# Mutating a minibinder at a loop-rich surface of Mur ligase

A surface that mixes exposed backbone, nonpolar side chains and charges of both signs poses a chemical problem: a binder must match its shape while compensating the polar groups that lose contact with water. The target here, a Mur ligase from Capnocytophaga, presents such a surface to a helical minibinder of 85 residues. None of these binders has been made or assayed, so all structures and binding effects are predictions.

Target sequence: MNIHFIVAPSTHLRPLMKELSSKHHITTLPEEMTSNTDCVVVDPHLSEHHPDLLQAQQLGLKLLSPAEFLYEYFKDKTRVVIAGEKGRQEVLARVLHTMAFYNKPLSYCLQQPIIGQQVHLEDTEFVLIEADAQSAALRPIVALITDIATTDSRDTYNAFISAITKGGILIYNEEDTSLSSIVEANENPIRKMEYHTPDFETHNDEIYLITPEGDLPLGKLSAASIGYIEAAKWVCQNMAIDEADFYEAMADYHL

Starting binder: SRDWIEDLFKELFPDIYGRRPIALFLRKIPRDDLKEFYEVWARAFEDDEDFQRFADEALDFLDDVDDGDDFDDELEDFFEDYRRR

Predicted structure:
């Protein structure tokens, strides 16, 4: 594909562009935008009067936001989208660790490096996407919301949930009462999988998670981190990693 | 295990299978969660008469199947019997 990016010089999309360039022709200079350009990815914070945007319109090119582009690019994959203001990265780190622990290939598109590369693309069933509630255009198949950002409206979360693919899955923190209210009121025909902080014990400032198979030592963690482990468990189960296998990987996990 | 389920679901409902997490969930999801899965999907695909018929039969199967170690085998037999019709 010929993919043109209209982005700021400091864009966070650079790792994605680099990864795409191994299989696609990536351009950024206005003279590189031609009638052979397949799509144009546009930073939503740029002016509607930006000269490169006007040129793309004059050429009749397909204009996409980053979220719209990722939806089209990963249309044949299971899009697993992790959202939330706090804990998004803790969940992502644990999911990435679990998949690596079992040598399960995984594509991912993150907003910053967590266990290594920020972006990794290969021919896999799943793609793990770090996002926020503004990214409804991703059309998640599996979505996690850990909490509500204080700066986002309820309408933002309602739009995100309504954009989840029909028959898809939303995992959410039932202990966030505002989030629970929004989820329960939304009528999108999806599976709503609530999670809460699991049972645990503390011995000498170390956490032991209580599981059906015995206590799992987790080291020194905050209470919030224990909930993110439960969230990561549900994400992994929706990626075909059962509960026992997840806990075995968590026993190997370290900060 | 339910390793067979992806190929059978892909054959039966190719348009729905394009949302792939569905077949993978059937592979690992406990019996009680399977019932909610089919109830939600009946709502999600309410205009697909072939899927509606399948979902009704799947819910009846899940209500009738014995609690036991053979659940995955009985689930596979249900899918195979449905496919052959």
């Amino acid at each position: 594909m010929n993919i043109h990016f209209i982005v700021a010089p400091s864009t966070h999309l650079r790792p994605l562009m680099k990864e795409l360039s191994s299989k696609h022709h990536i351009t950024t200079l206005p003279e590189e935008m031609t009638s052979n350009t397949d799509c144009v990815v546009v930073d939503p914070h740029l002016s509607e009067h930006h000269p490169d945007l006007l040129q793309a319109q004059q050429l009749g090119l397909k204009l996409l936001s980053p979220a719209e582009f990722l939806y089209e690019y990963f249309k044949d994959k299971t899009r697993v989208v992790i959202a939330g203001e706090k804990g998004r990265q803790e969940v992502l780190a644990r999911v990435l660790h679990t998949m690596a622990f079992y040598n399960k290939p995984l594509s991912y598109c993150l907003q910053q490096p967590i266990i290594g590369q920020q972006v990794h693309l290969e021919d896999t069933e799943f793609v793990l996407i770090e996002a926020d509630a503004q990214s409804a255009a991703l059309r998640p198949i599996v979505a996690l919301i850990t909490d509500i950002a204080t700066t986002d409206s309820r309408d933002t979360y309602n739009a995100f949930i309504s954009a989840i693919t029909k028959g898809g899955i939303l995992i959410y923190n039932e202990e966030d009462t505002s989030l629970s209210s929004i989820v329960e009121a939304n009528e999108n025909p999806i599976r709503k999988m609530e999670y809460h902080t699991p049972d645990f014990e503390t011995h000498n400032d170390e956490i032991y998670l209580i599981t059906p198979e015995g206590d799992l030592p987790l080291g020194k963690l905050s209470a919030a981190s224990i909930g993110y482990i439960e969230a990561a468990k549900w994400v992994c189960q929706n990626m075909a990693i059962d509960e026992a296998d997840f806990y075995e990987a968590m026993a190997d996990y370290h900060l | 295990s339910r390793d067979w389920i992806e190929d059978l679901f892909k054959e039966l409902f190719p348009d729905i299978y394009g949302r792939r997490p569905i077949a993978l969930f059937l592979r690992k999801i406990p019996r009680d969660d399977l019932k909610e899965f089919y109830e939600v999907w009946a709502r999600a695909f309410e205009d697909d008469e072939d899927f509606q018929r399948f979902a009704d039969e799947a819910l009846d199967f899940l209500d009738d199947v014995d609690d036991g170690d053979d659940f995955d085998d009985e689930l596979e037999d249900f899918f195979e019997d449905y496919r052959r019709r």

In the starting model, the binder's fourth helix lies against target residues Lys166, Gly167 and Pro189 to Arg191. Its third helix and the preceding loop reach target residues including Asp76, Glu125, Phe126, Ile141 and Ile169. Each step mutates the best design so far and is compared with it.

## Step 1: I22A

Ile22, in the binder's third helix, only grazes target Gly167. Shortening it to alanine is predicted to be harmless but brings no gain, so the starting design stays. Ala22 has no lasting contact, and binder Phe37 stops resting on target Arg191. The isoleucine side chain appears to contribute little.

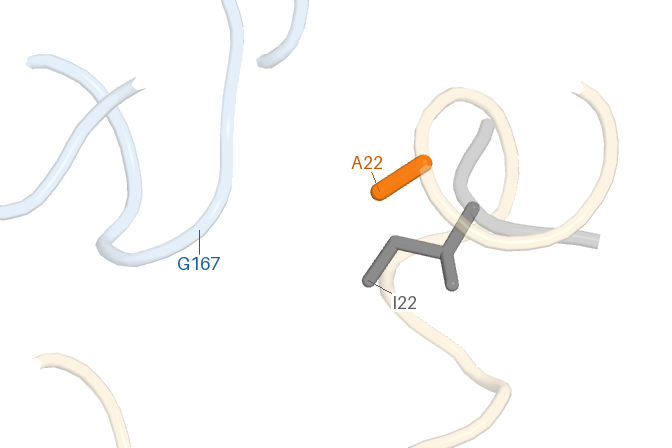
I22A near target Gly167, with the old side chain in gray, the new one in orange and the target in blue. Throughout, dashed lines are the polar contacts of just the one model drawn; a bond that most other predictions lack is treated as absent in the text.

## Step 2: G18R and F37T

Binder Gly18, in the second helix, has no regular partner on the target, while Phe37, in the fourth, lies against target Arg191. With arginine and threonine in their places, computed binding goes up, and both mutations are carried forward.

Arg18 makes no persistent contact and Thr37 only brushes Arg191, but binder Glu36 now settles against that arginine. Removing the ring may give the acidic side chain access to the positive charge, although neither mutation is tested alone.

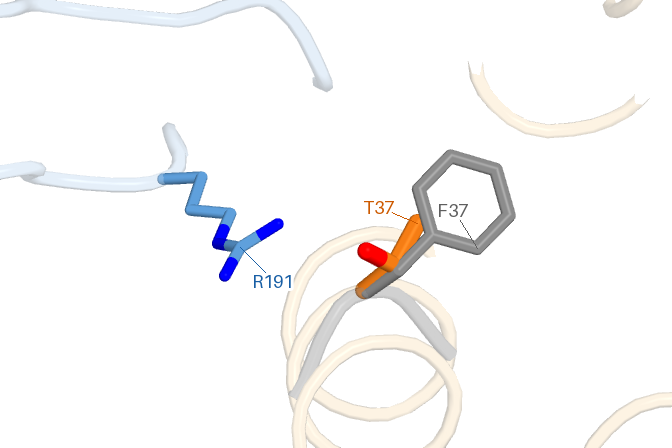
F37T beside target Arg191.

## Step 3: R43G

Arg43, in the binder's fourth helix, rests on target Pro189. Replacing it with glycine is predicted to impair binding, and arginine is retained. Gly43 hardly reaches the proline, and the binder shifts on the target. The loss probably reflects the missing side-chain carbons that covered the ring, and perhaps glycine's tendency to loosen a helix.

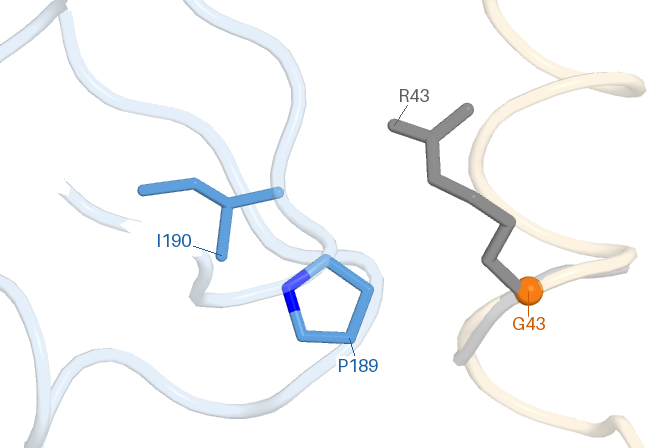
R43G with target Pro189 and Ile190.

## Step 4: V40M

Binder Val40, one turn earlier in the same helix, sits against target Ile190 and Arg191. Methionine here is computed to be strongly unfavorable and is discarded. The variant has no reliable bound arrangement from which to read contacts. A plausible reason is that the longer side chain does not fit where the helix runs close to the target.

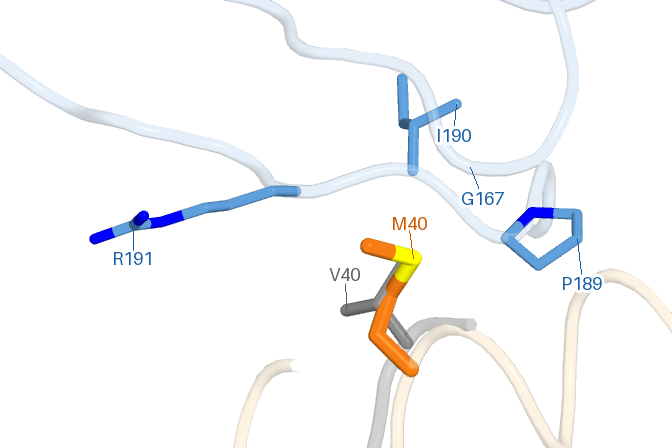
V40M among target Gly167, Pro189, Ile190 and Arg191.

## Step 5: E36D

Glu36, in the binder's fourth helix, lies along target Arg191 and forms a salt bridge with it. Mutation to aspartate leaves computed binding about level, so Glu36 stays. Shorter by one carbon, Asp36 makes only marginal contact with the arginine. This salt bridge seems dispensable, possibly because binder Asp33 also pairs with Arg191.

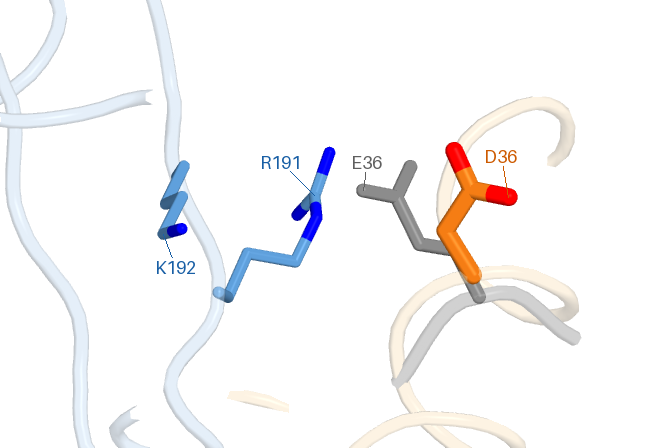
E36D near target Arg191 and Lys192.

## Step 6: R27I and W41L

Binder Arg27, in a loop, skims target Ala240. Trp41, in the binder's fourth helix, covers target Gly167 and donates a hydrogen bond to its backbone. Changing them to isoleucine and leucine is predicted to be harmful, and neither mutation is kept.

The binder moves: Ile27 meets target Asn238, binder Leu24 meets target Ile169, and Leu41 scarcely reaches Gly167. Binder Glu36 also loses its packing and salt bridge with target Arg191. The new contacts apparently do not make up for the rearrangement, whose cost cannot be assigned to either mutation.

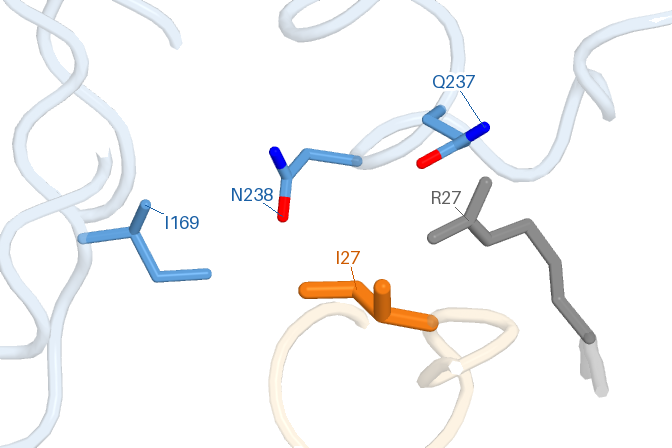
R27I near target Ile169, Gln237 and Asn238, with the old binder laid onto the new pose.

## Step 7: W41A

Binder Trp41 now changes alone, giving up the ring that covers and hydrogen-bonds to target Gly167. Alanine is computed to be roughly neutral, and the best design so far keeps its tryptophan. Ala41 has no stable contact, and binder Val40 stops leaning on target Arg191. The tryptophan's contacts thus look nonessential, which suggests that their loss alone does not explain step 6.

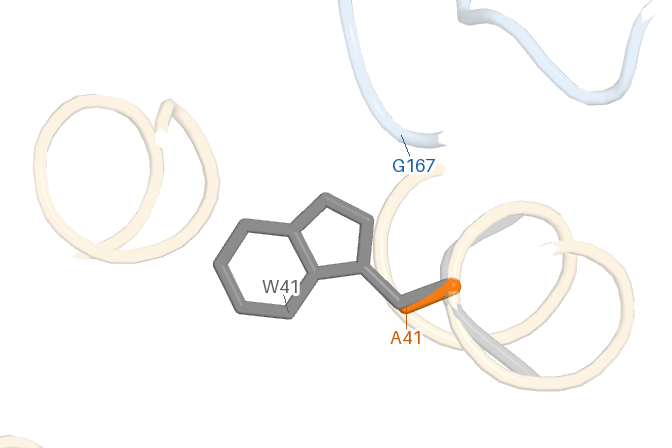
W41A beside target Gly167.

## Step 8: V40I

This mutation adds one carbon to binder Val40, which contacts target Ile190 and Arg191. It is predicted to be harmless, with no advantage, so valine remains. Ile40 lies against target Pro189 and Ile190, while binder Glu36 disengages from Arg191. Set beside the methionine result, this suggests that the position accepts compact side chains branched near the backbone more readily than a long one.

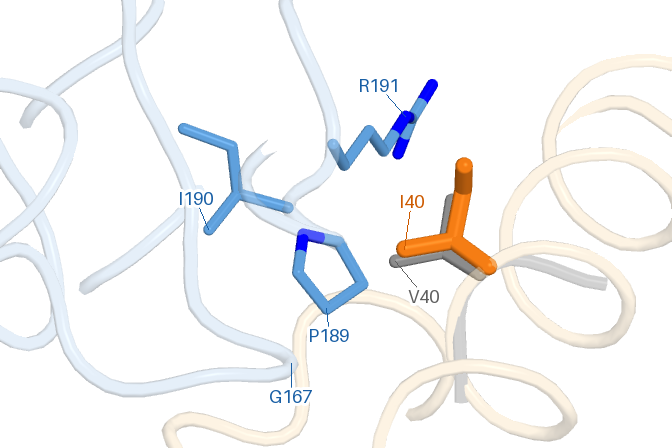
V40I among target Gly167, Pro189, Ile190 and Arg191.

## Step 9: A44L

Ala44, at the end of the binder's fourth helix, tucks its methyl group against target Lys166 and Pro189. Computed binding goes down sharply with leucine, which is rejected. The binder can no longer be placed with confidence, probably because the space between these target loops is too small for a bulky side chain.

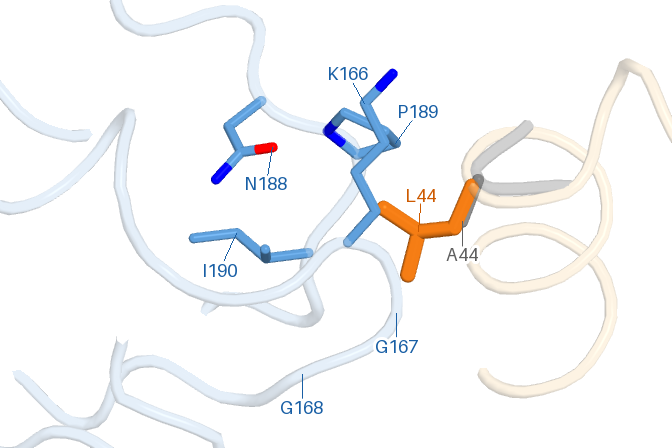
A44L laid onto the earlier design's pose, near target Lys166 to Gly168 and Asn188 to Ile190.

## Step 10: I22F, R27F, R43K and F45I

Of these binder residues, Ile22 has no steady partner, Arg27 skims target Ala240, Arg43 rests on target Pro189, and the loop residue Phe45 brushes target Lys166. The combination is computed to be unfavorable and is set aside.

Phe22 gains contact with target Gly167 and Lys43 still covers Pro189, but Phe27 and Ile45 do not engage the target. These modest contact changes neither explain the decline clearly nor single out one mutation.

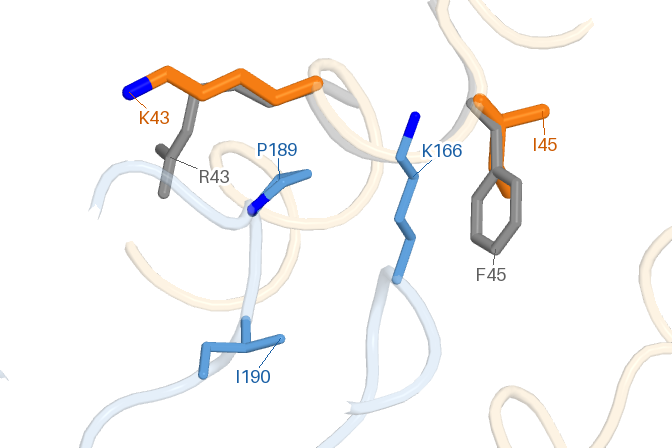
R43K and F45I with target Lys166, Pro189 and Ile190.

## Step 11: P21F and A44W

Binder Pro21, in the loop before the third helix, lies on target Ile141, and binder Ala44 fits against target Lys166 and Pro189. Aromatic residues at both positions are predicted to impair binding severely and are dropped. No dependable complex emerges. Crowding by Trp44 would agree with the leucine result, though losing the rigid proline may also matter.

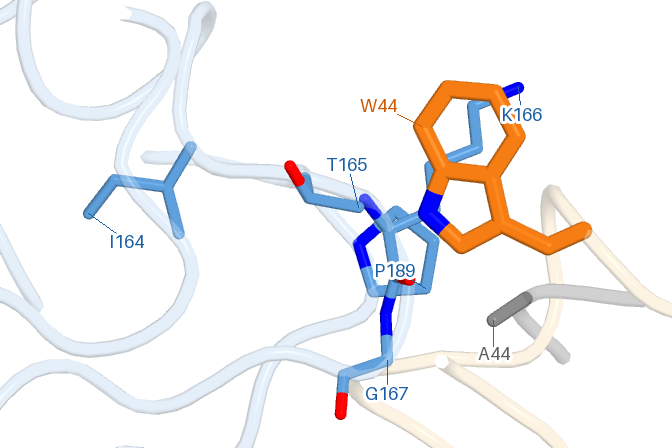
A44W laid onto the earlier design's pose, near target Ile164 to Gly167 and Pro189.

## Step 12: R19K

Arg19, in the binder's second helix, lightly touches target Ile141 and Thr165. Lysine makes little difference to computed binding, so arginine stays. Lys19 keeps the charge but has no consistent contact, as might be expected of a position at the edge of the interface.

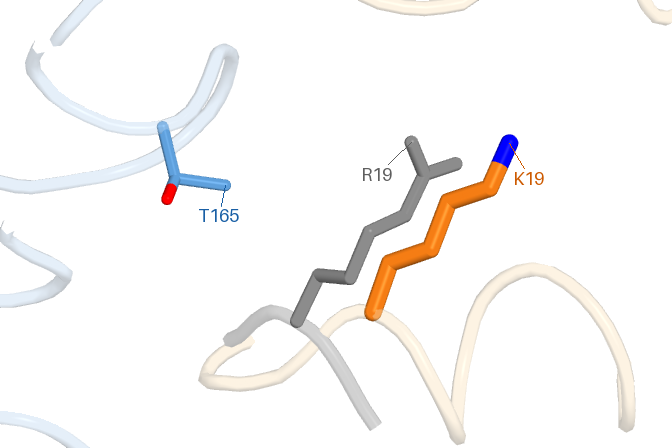
R19K near target Thr165.

## Step 13: R18V and W41K

Binder Arg18 has no settled contact at this stage, whereas binder Trp41 covers target Gly167 and bonds to its backbone. Valine and lysine in their places are predicted to be very harmful, and the pair is not kept.

The model gives no trustworthy placement. Since alanine is tolerated at position 41, loss of the ring is unlikely to be the whole cause. Lysine may bury an unpaired charge, or Val18 may disturb the second helix.

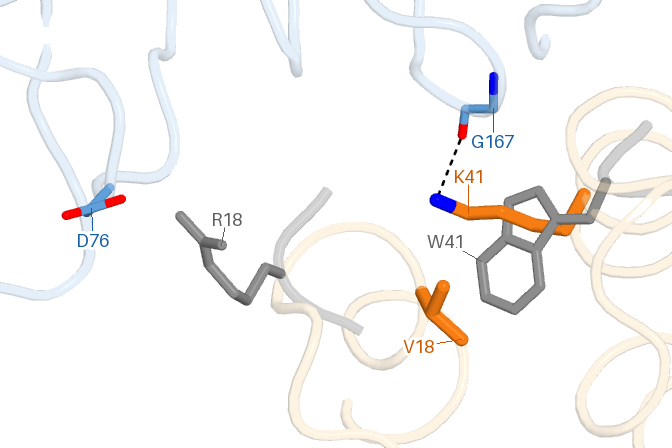
W41K and R18V with target Asp76 and Gly167.

## Step 14: D33E

Asp33, early in the binder's fourth helix, contacts target Arg191 and forms a salt bridge with it. Lengthening it to glutamate is predicted to be helpful, and this variant becomes the best design so far. Yet Glu33 only grazes Arg191, and binder Glu36 loses its packing on the same residue. The contacts do not explain the gain.

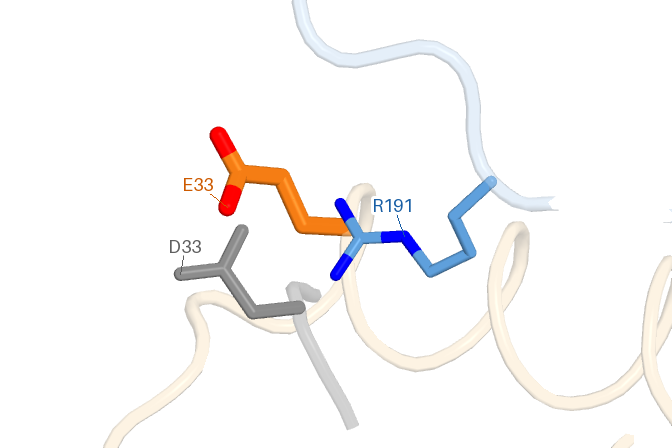
D33E beside target Arg191.

## Step 15: R20H, I29E, W41S and R43W

In the binder's loops, Arg20 forms a salt bridge with target Glu125, and Ile29 has no regular contact. Binder Trp41 bonds to target Gly167, while binder Arg43 covers target Pro189 and hydrogen-bonds to the backbone of target Glu187. Computed binding goes down steeply when all four change, and none is carried forward.

The binder is displaced, with His20 against target Thr165 and Gly167, Glu29 paired with target Arg191, and Trp43 on Glu187 and Pro189. Ser41 finds no partner. Losing several polar contacts together may outweigh the new salt bridge.

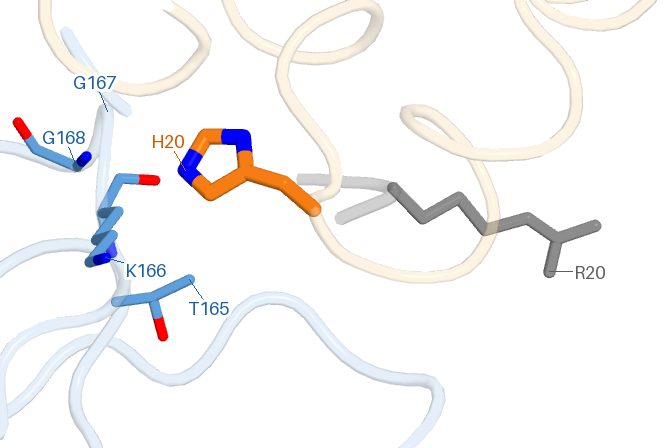
R20H near target Thr165 to Gly168, with the old binder laid onto the new pose.

## Step 16: R20G, L24R, L26R and E33D

Binder Arg20 pairs with target Glu125, Leu24 and Leu26 in the third helix have no sustained contacts, and Glu33 grazes target Arg191. The four mutations together are predicted to improve binding, and all are adopted.

Gly20 only brushes target Ile141, but Arg26 takes over the Glu125 salt bridge and touches target Ala240. Arg24 lies on target Ile169, despite coming near the like charge of Arg191, and Asp33 regains its salt bridge with that target arginine. Binder Ala23, Arg27 and Glu36 also gain contact with target Phe126, Asp242 and Arg191, respectively. Closer engagement of the third helix may account for the gain. The return to aspartate need not itself help, given step 14.

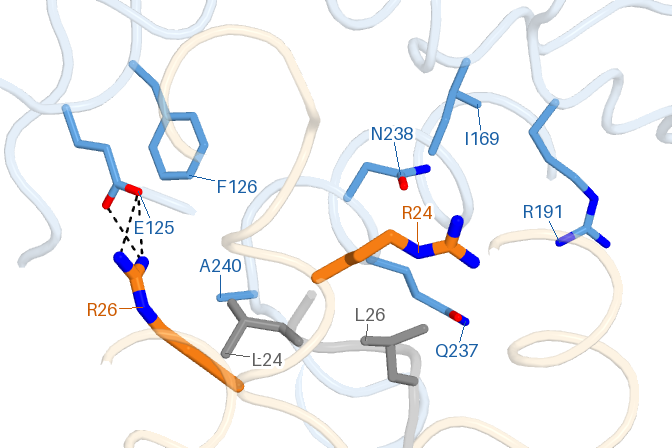
L24R and L26R with target residues including Glu125, Phe126, Ile169, Arg191 and Ala240.

## Step 17: F45W

Binder Phe45, just beyond the fourth helix, makes glancing contact with target Lys166 and Gly167. Tryptophan is computed to be favorable and is kept. Trp45 lies against Gly167. Because glycine has no side chain to shield its backbone, the larger flat ring probably covers this surface more fully.

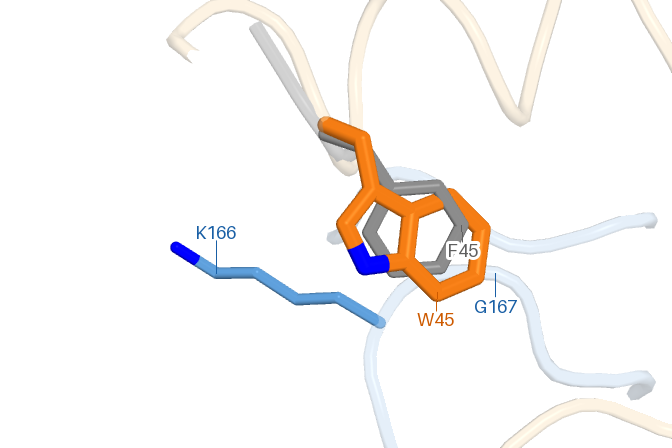
F45W beside target Lys166 and Gly167.

## The resulting design

The design from step 17 is the best overall, with predicted binding far better than that of the start. It carries G18R, R20G, L24R, L26R, F37T and F45W, and position 33 is back to its original aspartate.

Final binder: SRDWIEDLFKELFPDIYRRGPIARFRRKIPRDDLKETYEVWARAWEDDEDFQRFADEALDFLDDVDDGDDFDDELEDFFEDYRRR

Its interface is modelled with confidence. Binder Arg18 now forms a salt bridge with target Asp76, and binder Arg24, Arg27 and Thr37 hydrogen-bond to target Asn238, Gln237 and Arg191, respectively.

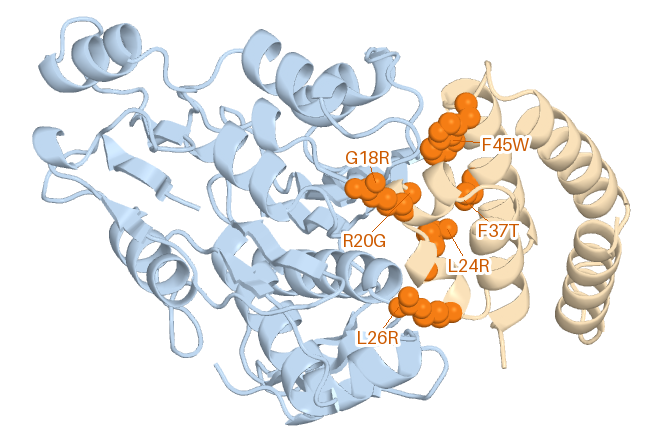
The final complex, with the target in pale blue, the binder in pale orange and the side chains that differ from the start as orange spheres.

## What this target wants from a binder

The predictions favor a helix fitted closely against target Lys166 and Pro189 to Arg191. On the binder, this means valine or isoleucine at position 40, a small alanine at 44, and a long side chain such as arginine at 43 to cover the proline. Tryptophan is preferred to phenylalanine at binder position 45, over target Gly167, whereas position 41 accepts either tryptophan or alanine.

Around this core, the favored designs place acidic residues at binder positions 33 and 36 and threonine at 37, all facing target Arg191. The best also keeps Pro21 against target Ile141 and uses arginines at 18, 24, 26 and 27 to reach the target's acidic and amide groups. Support for the threonine and these arginines comes only from combined mutations and modelled contacts.

The clearest things to avoid are methionine at binder position 40, bulk at 44 and glycine at 43. Leucine, lysine and serine at 41 also warrant caution, although each appears only alongside other mutations. A salt bridge gained or lost is, by itself, a poor guide to predicted binding at this site.